# Nanobody variants against an iron-molybdenum cofactor biosynthesis protein

The target, a bacterial dinitrogenase iron-molybdenum cofactor biosynthesis domain-containing protein: MKILITTQRDFIAQRFDLTAEVVIVTVENGEPVGKPRAIIMDRPSPEDLCNMIIEENIATVICGGIEDRHYQFLTWKKIQVIDYVIGDYESALKKAIAGKLSPGDLLPLTRSDLSL

The starting nanobody: EVQLLESGGGEVQPGGSLRLSCAASGFTFSSYIMSWYRQAPGKQREWVSTITASGSTYYAESVKGRFTISRDNAKNTLYLQMSSLRAEDTAVYYCAKAKQTWYVDPDDPEEYDYWGQGTLVTVKP

Backbone model:
């Protein structure tokens, strides 16, 4: 299954509608597989981002704030949306894989994994 | 038919500058994301820089602050201004057209459908 995270550098992008960068990770048997895909978009477009999410067969979206119409579209397509997450996207990914990430989670703003 | 033709390569001393050009034809240049890649002898092609159709620019960490990508949509031409050149910049430089108009994984060569023949940049030791 695939997880998409809206990003700005090392952090989750605060607004879905202003997102121009995403990371896509494939997860199998509770573990990330392969290299994360770091994708740039030509311009912020929540409509184009939603289309990418469908085309890439994303099962779970991790993002910041998202407008109701896009949230409803994605959930109507049976895509899990974990919204209003704040903080480091790698930490959010680890919690999501463990089934422990919830909408509105505030993650530590540390770079604990970058120096190892 | 899509064609990409690089030029402007040559020999340069360390610290020198070069400007590469890529003349594009056979597609609506202004609508596509374009990238520069390079390949040093014995190494795999590596991503250097990307410019989106809207003009946003992205750079590999190894070239940030030294290289500037730009485009002239009226001339269907992509540019790479290289400064503060180092011996490790010696490579064949390639112009690449992304398959998509609105997004790319710049570090994935399979997301590009057309490549130029390359232009050689040699930075003397």

The site spans target strand residues E21 and R37 to M41, loop residues A20 and D42, and helix residues D48, M52 and E55. Numbering is sequential along each chain, with no antibody scheme. Each step is compared with the current lead, initially the starting nanobody. All structures and binding effects are computed, not measured, and may be mistaken.

## 1. What do S56T and Y103F do?

The modelled interaction gets much weaker. In the current lead, CDR2's S56 grazes target D42, while CDR3's Y103 rests against target I39, M41 and M52. The variant has no reliable pose, so contacts cannot explain the loss.

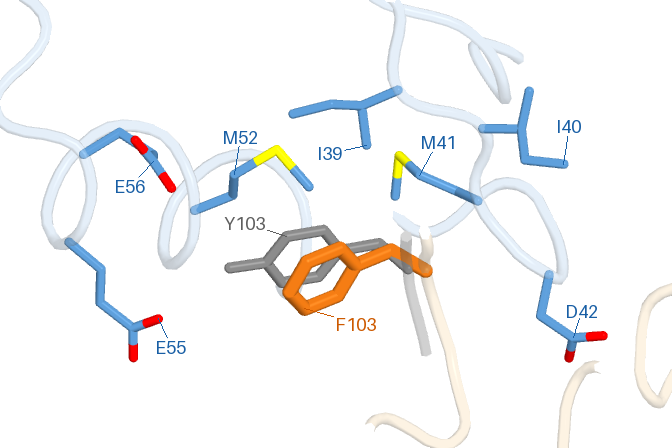
Y103F, with the old side chain gray, the new one orange, and target residues including I39, M41 and M52 blue. Dashes in these pictures mark polar contacts in a single prediction; only those that persist from model to model count as bonds in the text.

## 2. How do A53Y and E111H fare?

They are predicted to destabilize the complex greatly. Beforehand, CDR2's A53 makes a backbone hydrogen bond to target D42, and CDR3's E111 a salt bridge to target R37. Tyrosine may crowd the small alanine's space, but the variant cannot be placed with confidence.

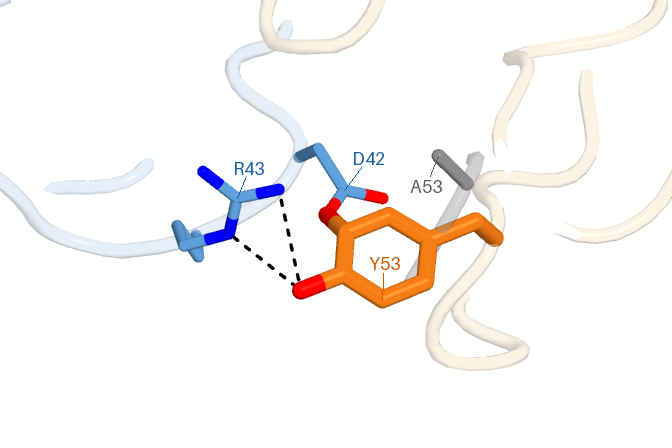
A53Y beside target D42 and R43.

## 3. What follows from A53S and W102N?

This variant is predicted to bind much more tightly and becomes the current lead. S53 keeps the backbone bond and adds hydrogen bonds to target D42 and R43. In CDR3, N102 preserves backbone pairing with target D42 but gives up tryptophan's packing against target D48 and M52.

Elsewhere, binder I33, Y58 and Y103 gain contacts with target D42, E21 and E55 respectively, while binder T52 and S54 lose hydrogen bonds to target D42. Serine's hydroxyl plausibly suits that acidic residue, though either substitution could drive the gain.

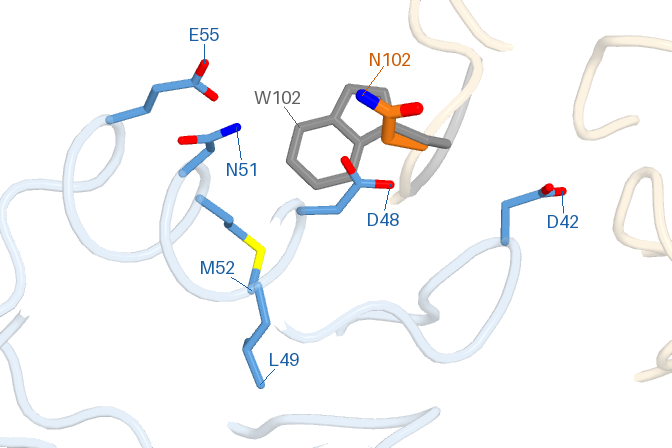
W102N near target D42, D48 and M52.

## 4. What about Q100I with E111A?

The modelled interaction gets stronger, and both are carried forward. Neither residue at binder position 100 touches the target steadily, and A111 loses the salt bridge to target R37. The contacts leave this gain unexplained.

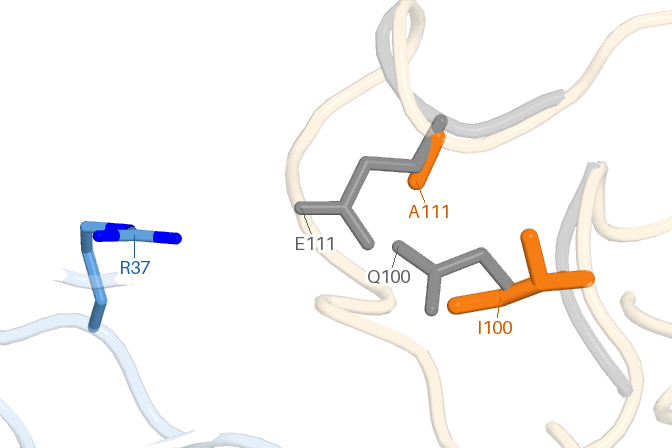
E111A and Q100I, shown with target R37.

## 5. How do T52N, S53N and D105A affect the complex?

They are predicted to destabilize it substantially. N52 adds hydrogen bonds to the target backbone at M41 and D42, but N53 loses serine's bonds to target D42, and A105 drops CDR3's salt bridge with target R37. Those losses may outweigh the additions.

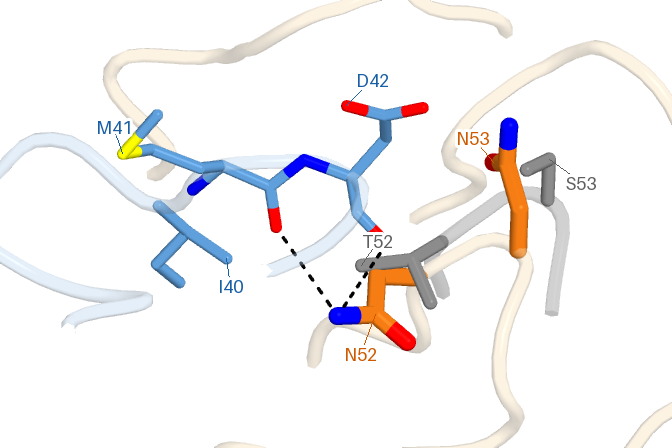
T52N and S53N beside target I40, M41 and D42.

## 6. What happens with Y58F and Y103K?

The nanobody is predicted to bind more weakly. In CDR2, F58 still lies against target E21 and I40. K103 gains a salt bridge to target E55 but leaves target M41 and M52, suggesting that a charge pair is a poor exchange for covering these methionines.

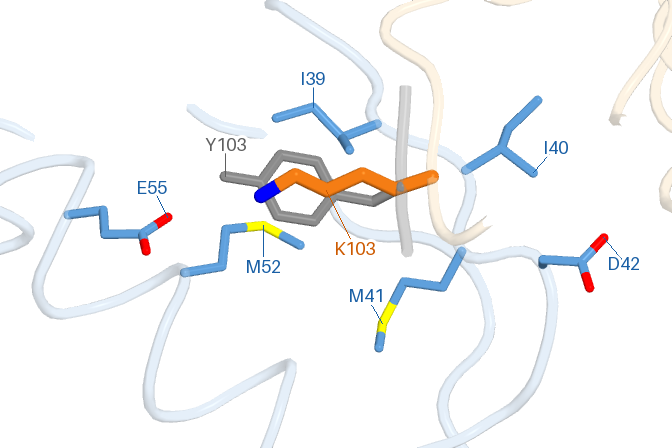
Y103K with target I39, M41, M52 and E55.

## 7. Do T52V, Y103D and P106Y change the picture?

The modelled interaction becomes far weaker. V52 and D103 retain their packing partners, and CDR3's Y106 reaches target A38 as well as I40. The contacts show no obvious loss, but placing charged aspartate against the target's hydrophobic I39, M41 and M52 is probably costly.

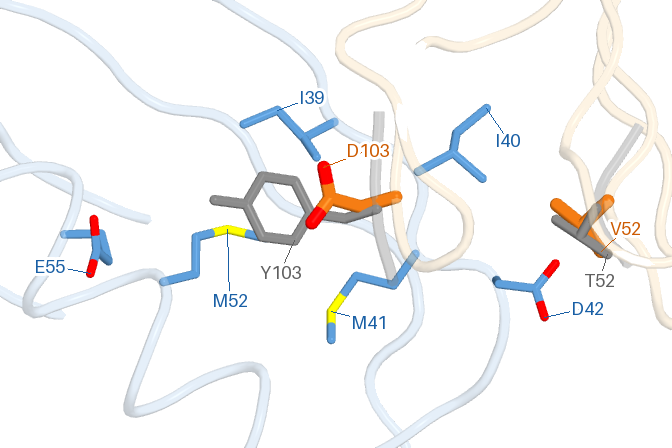
Y103D and T52V near target I39, M41, D42 and M52.

## 8. What comes of T101P, V104E and D105F?

Much weaker binding is predicted, with no dependable pose. In the current lead, T101 brushes target D42, V104 pairs backbones with target I40, and D105 forms a salt bridge with target R37. Phenylalanine cannot keep that bridge, and proline and glutamate might disturb CDR3's alignment with the target strand.

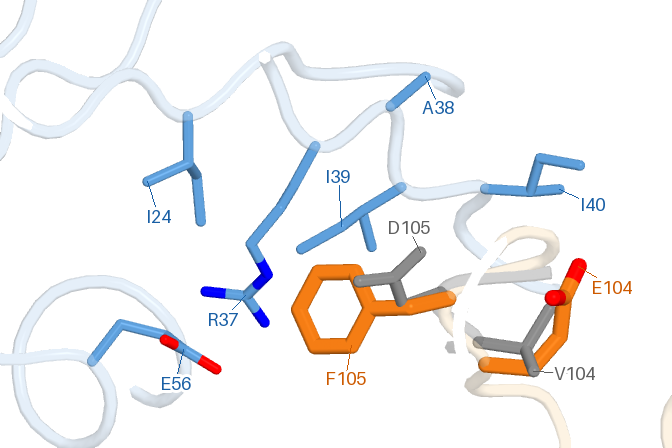
D105F and V104E, overlaid on the earlier design's pose, beside target R37 to I40.

## 9. How does the design respond to T50A, Y58N and T101D?

Its modelled interaction weakens sharply. In CDR2, A50 loses most of threonine's contact with target I40. N58 still touches target I40 but trades packing against target E21 for a hydrogen bond, while D101 remains peripheral. The smaller CDR2 side chains may cover the strands less well.

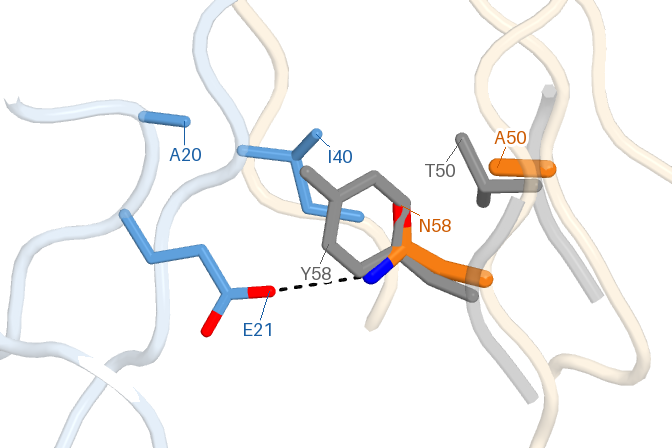
Y58N and T50A with target A20, E21 and I40.

## 10. What is the effect of Y103I and V104I?

The pair is predicted to destabilize the complex considerably. I104 maintains backbone pairing with target I40, but I103 no longer reaches target I39. Binder T50 and Y58 also lose contact with target I40 and E21 respectively, so the isoleucines may shift how the nanobody sits.

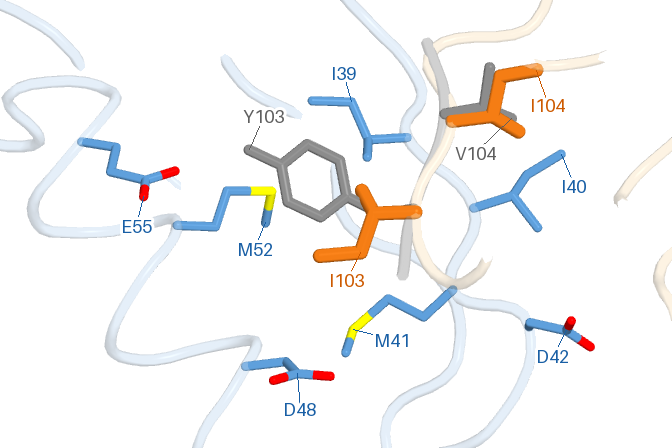
Y103I and V104I near target I39, I40, M41 and M52.

## 11. What if T52N and Y58N are combined?

The variant is predicted to bind far more weakly. N52 adds a hydrogen bond to target D42's backbone, N58 adds one to target E21, and binder D107 meets target K35. As in step 9, new polar bonds may not compensate for losing the aromatic ring.

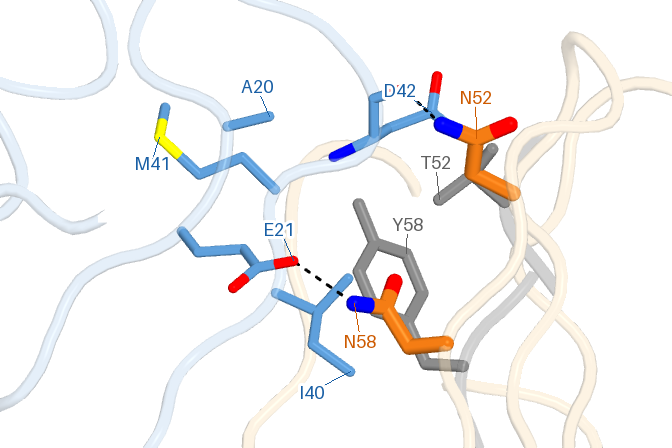
Y58N and T52N beside target E21, I40 and D42.

## 12. Where do N102K, D105E and P106T take the design?

They are predicted to stabilize the complex, and all three enter the current lead. K102 keeps its backbone bond to target D42 and adds a salt bridge to target D48. The longer E105 retains the bridge to target R37 and now packs against it too.

T106 gains a backbone hydrogen bond with target A38, plausibly because threonine has the amide hydrogen that proline lacks. Any of the three could contribute.

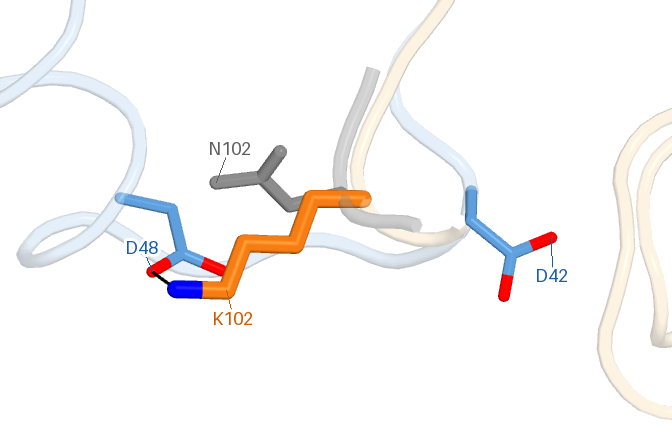
N102K with target D42 and D48.

## 13. How do K102Y and V104I compare?

The modelled interaction gets weaker. Both backbone bonds survive, but Y102 exchanges the salt bridge with target D48 for a hydrogen bond to target E55. A positive charge seems better suited to this acidic patch, although V104I may share the cost.

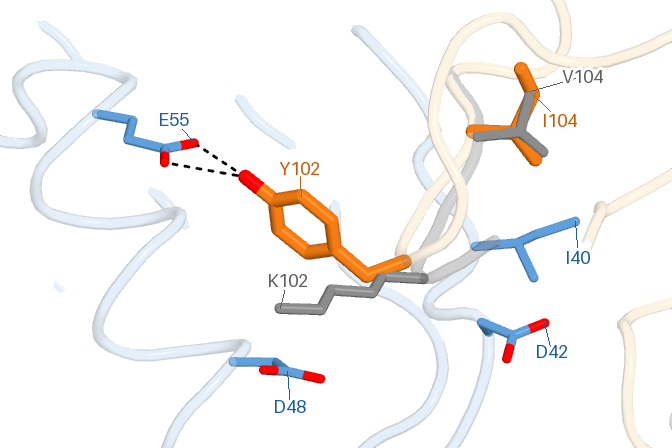
K102Y and V104I near target I40, D42, D48 and E55.

## 14. What do I33L and Y103V bring?

Predicted binding is much weaker. In CDR1, L33 adds contact with target I40, but V103 loses target I39 and M52, probably being too short to span the patch. Binder K102 also stops packing against target D48, and binder E61 approaches the like-charged target D10.

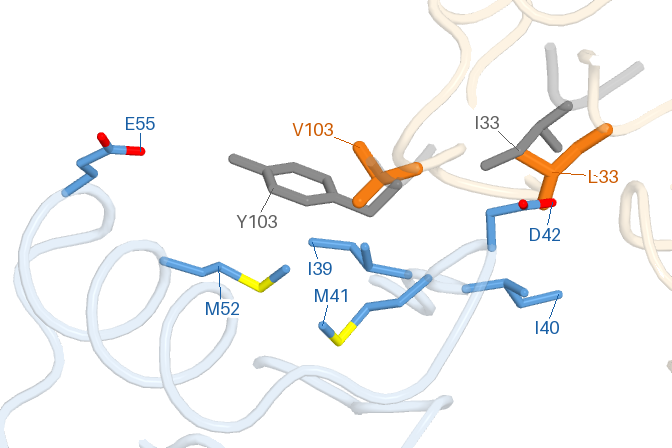
Y103V and I33L with target I39 to D42 and M52.

## 15. Do I33V and E105R make a difference?

They are predicted to destabilize the complex. V33 still rests against target D42. R105 stays against target I39 but switches its salt bridge from target R37 to E56, which may be a less useful pairing.

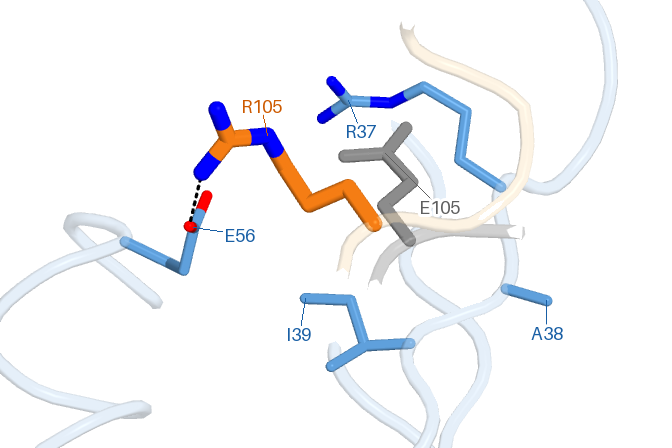
E105R among target R37, A38, I39 and E56.

## 16. What results from I33V, S53A and Y103F?

The modelled interaction gets much weaker. V33 only skims target D42, and A53 loses serine's side-chain bond to it, though binder S54 gains hydrogen bonds there. F103 keeps tyrosine's hydrophobic partners. The missing hydroxyls may matter, but no substitution is isolated.

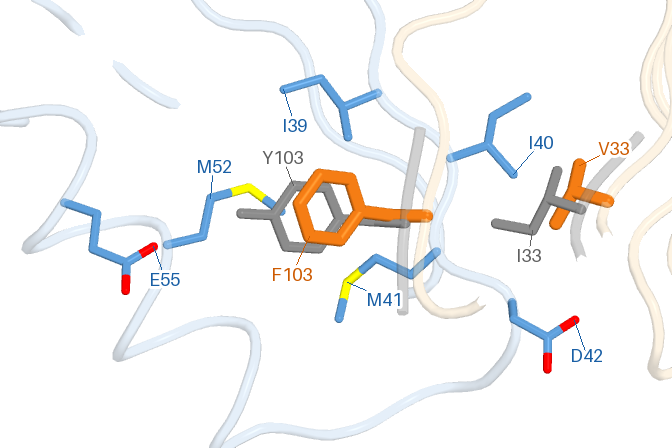
Y103F and I33V near target I39, M41, D42 and M52.

## Which design ranks highest?

The step 12 design does, and it is predicted to bind much more tightly than the start, with a confidently modelled interface. It carries A53S, Q100I, W102K, D105E, P106T and E111A.

Its sequence: EVQLLESGGGEVQPGGSLRLSCAASGFTFSSYIMSWYRQAPGKQREWVSTITSSGSTYYAESVKGRFTISRDNAKNTLYLQMSSLRAEDTAVYYCAKAKITKYVETDDPEAYDYWGQGTLVTVKP

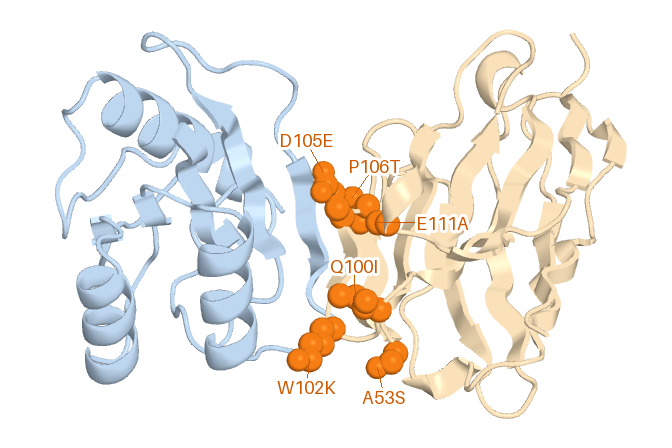
The final complex, with the target pale blue, the binder pale orange and side chains that differ from the start as orange spheres.

## What does this target want from a binder?

The predictions favor a CDR3 running alongside the target strand, with binder positions 102, 104 and 106 pairing backbones with target D42, I40 and A38. Along it, they prefer lysine at 102 facing target D48, tyrosine at 103 covering target I39, M41 and M52, valine at 104, an acid at 105 facing target R37, and threonine at 106. Outside CDR3, they favor binder I33, T52 and a small hydrogen-bonding S53 around target D42, with aromatic Y58 over target E21 and I40.

They disfavor smaller or charged residues at binder position 103, losing the ring at 58, enlarging the serine at 53, and removing the negative charge at 105. Extra hydrogen bonds alone do not ensure tighter predicted binding. Because every step combines substitutions, each single-position preference remains an inference.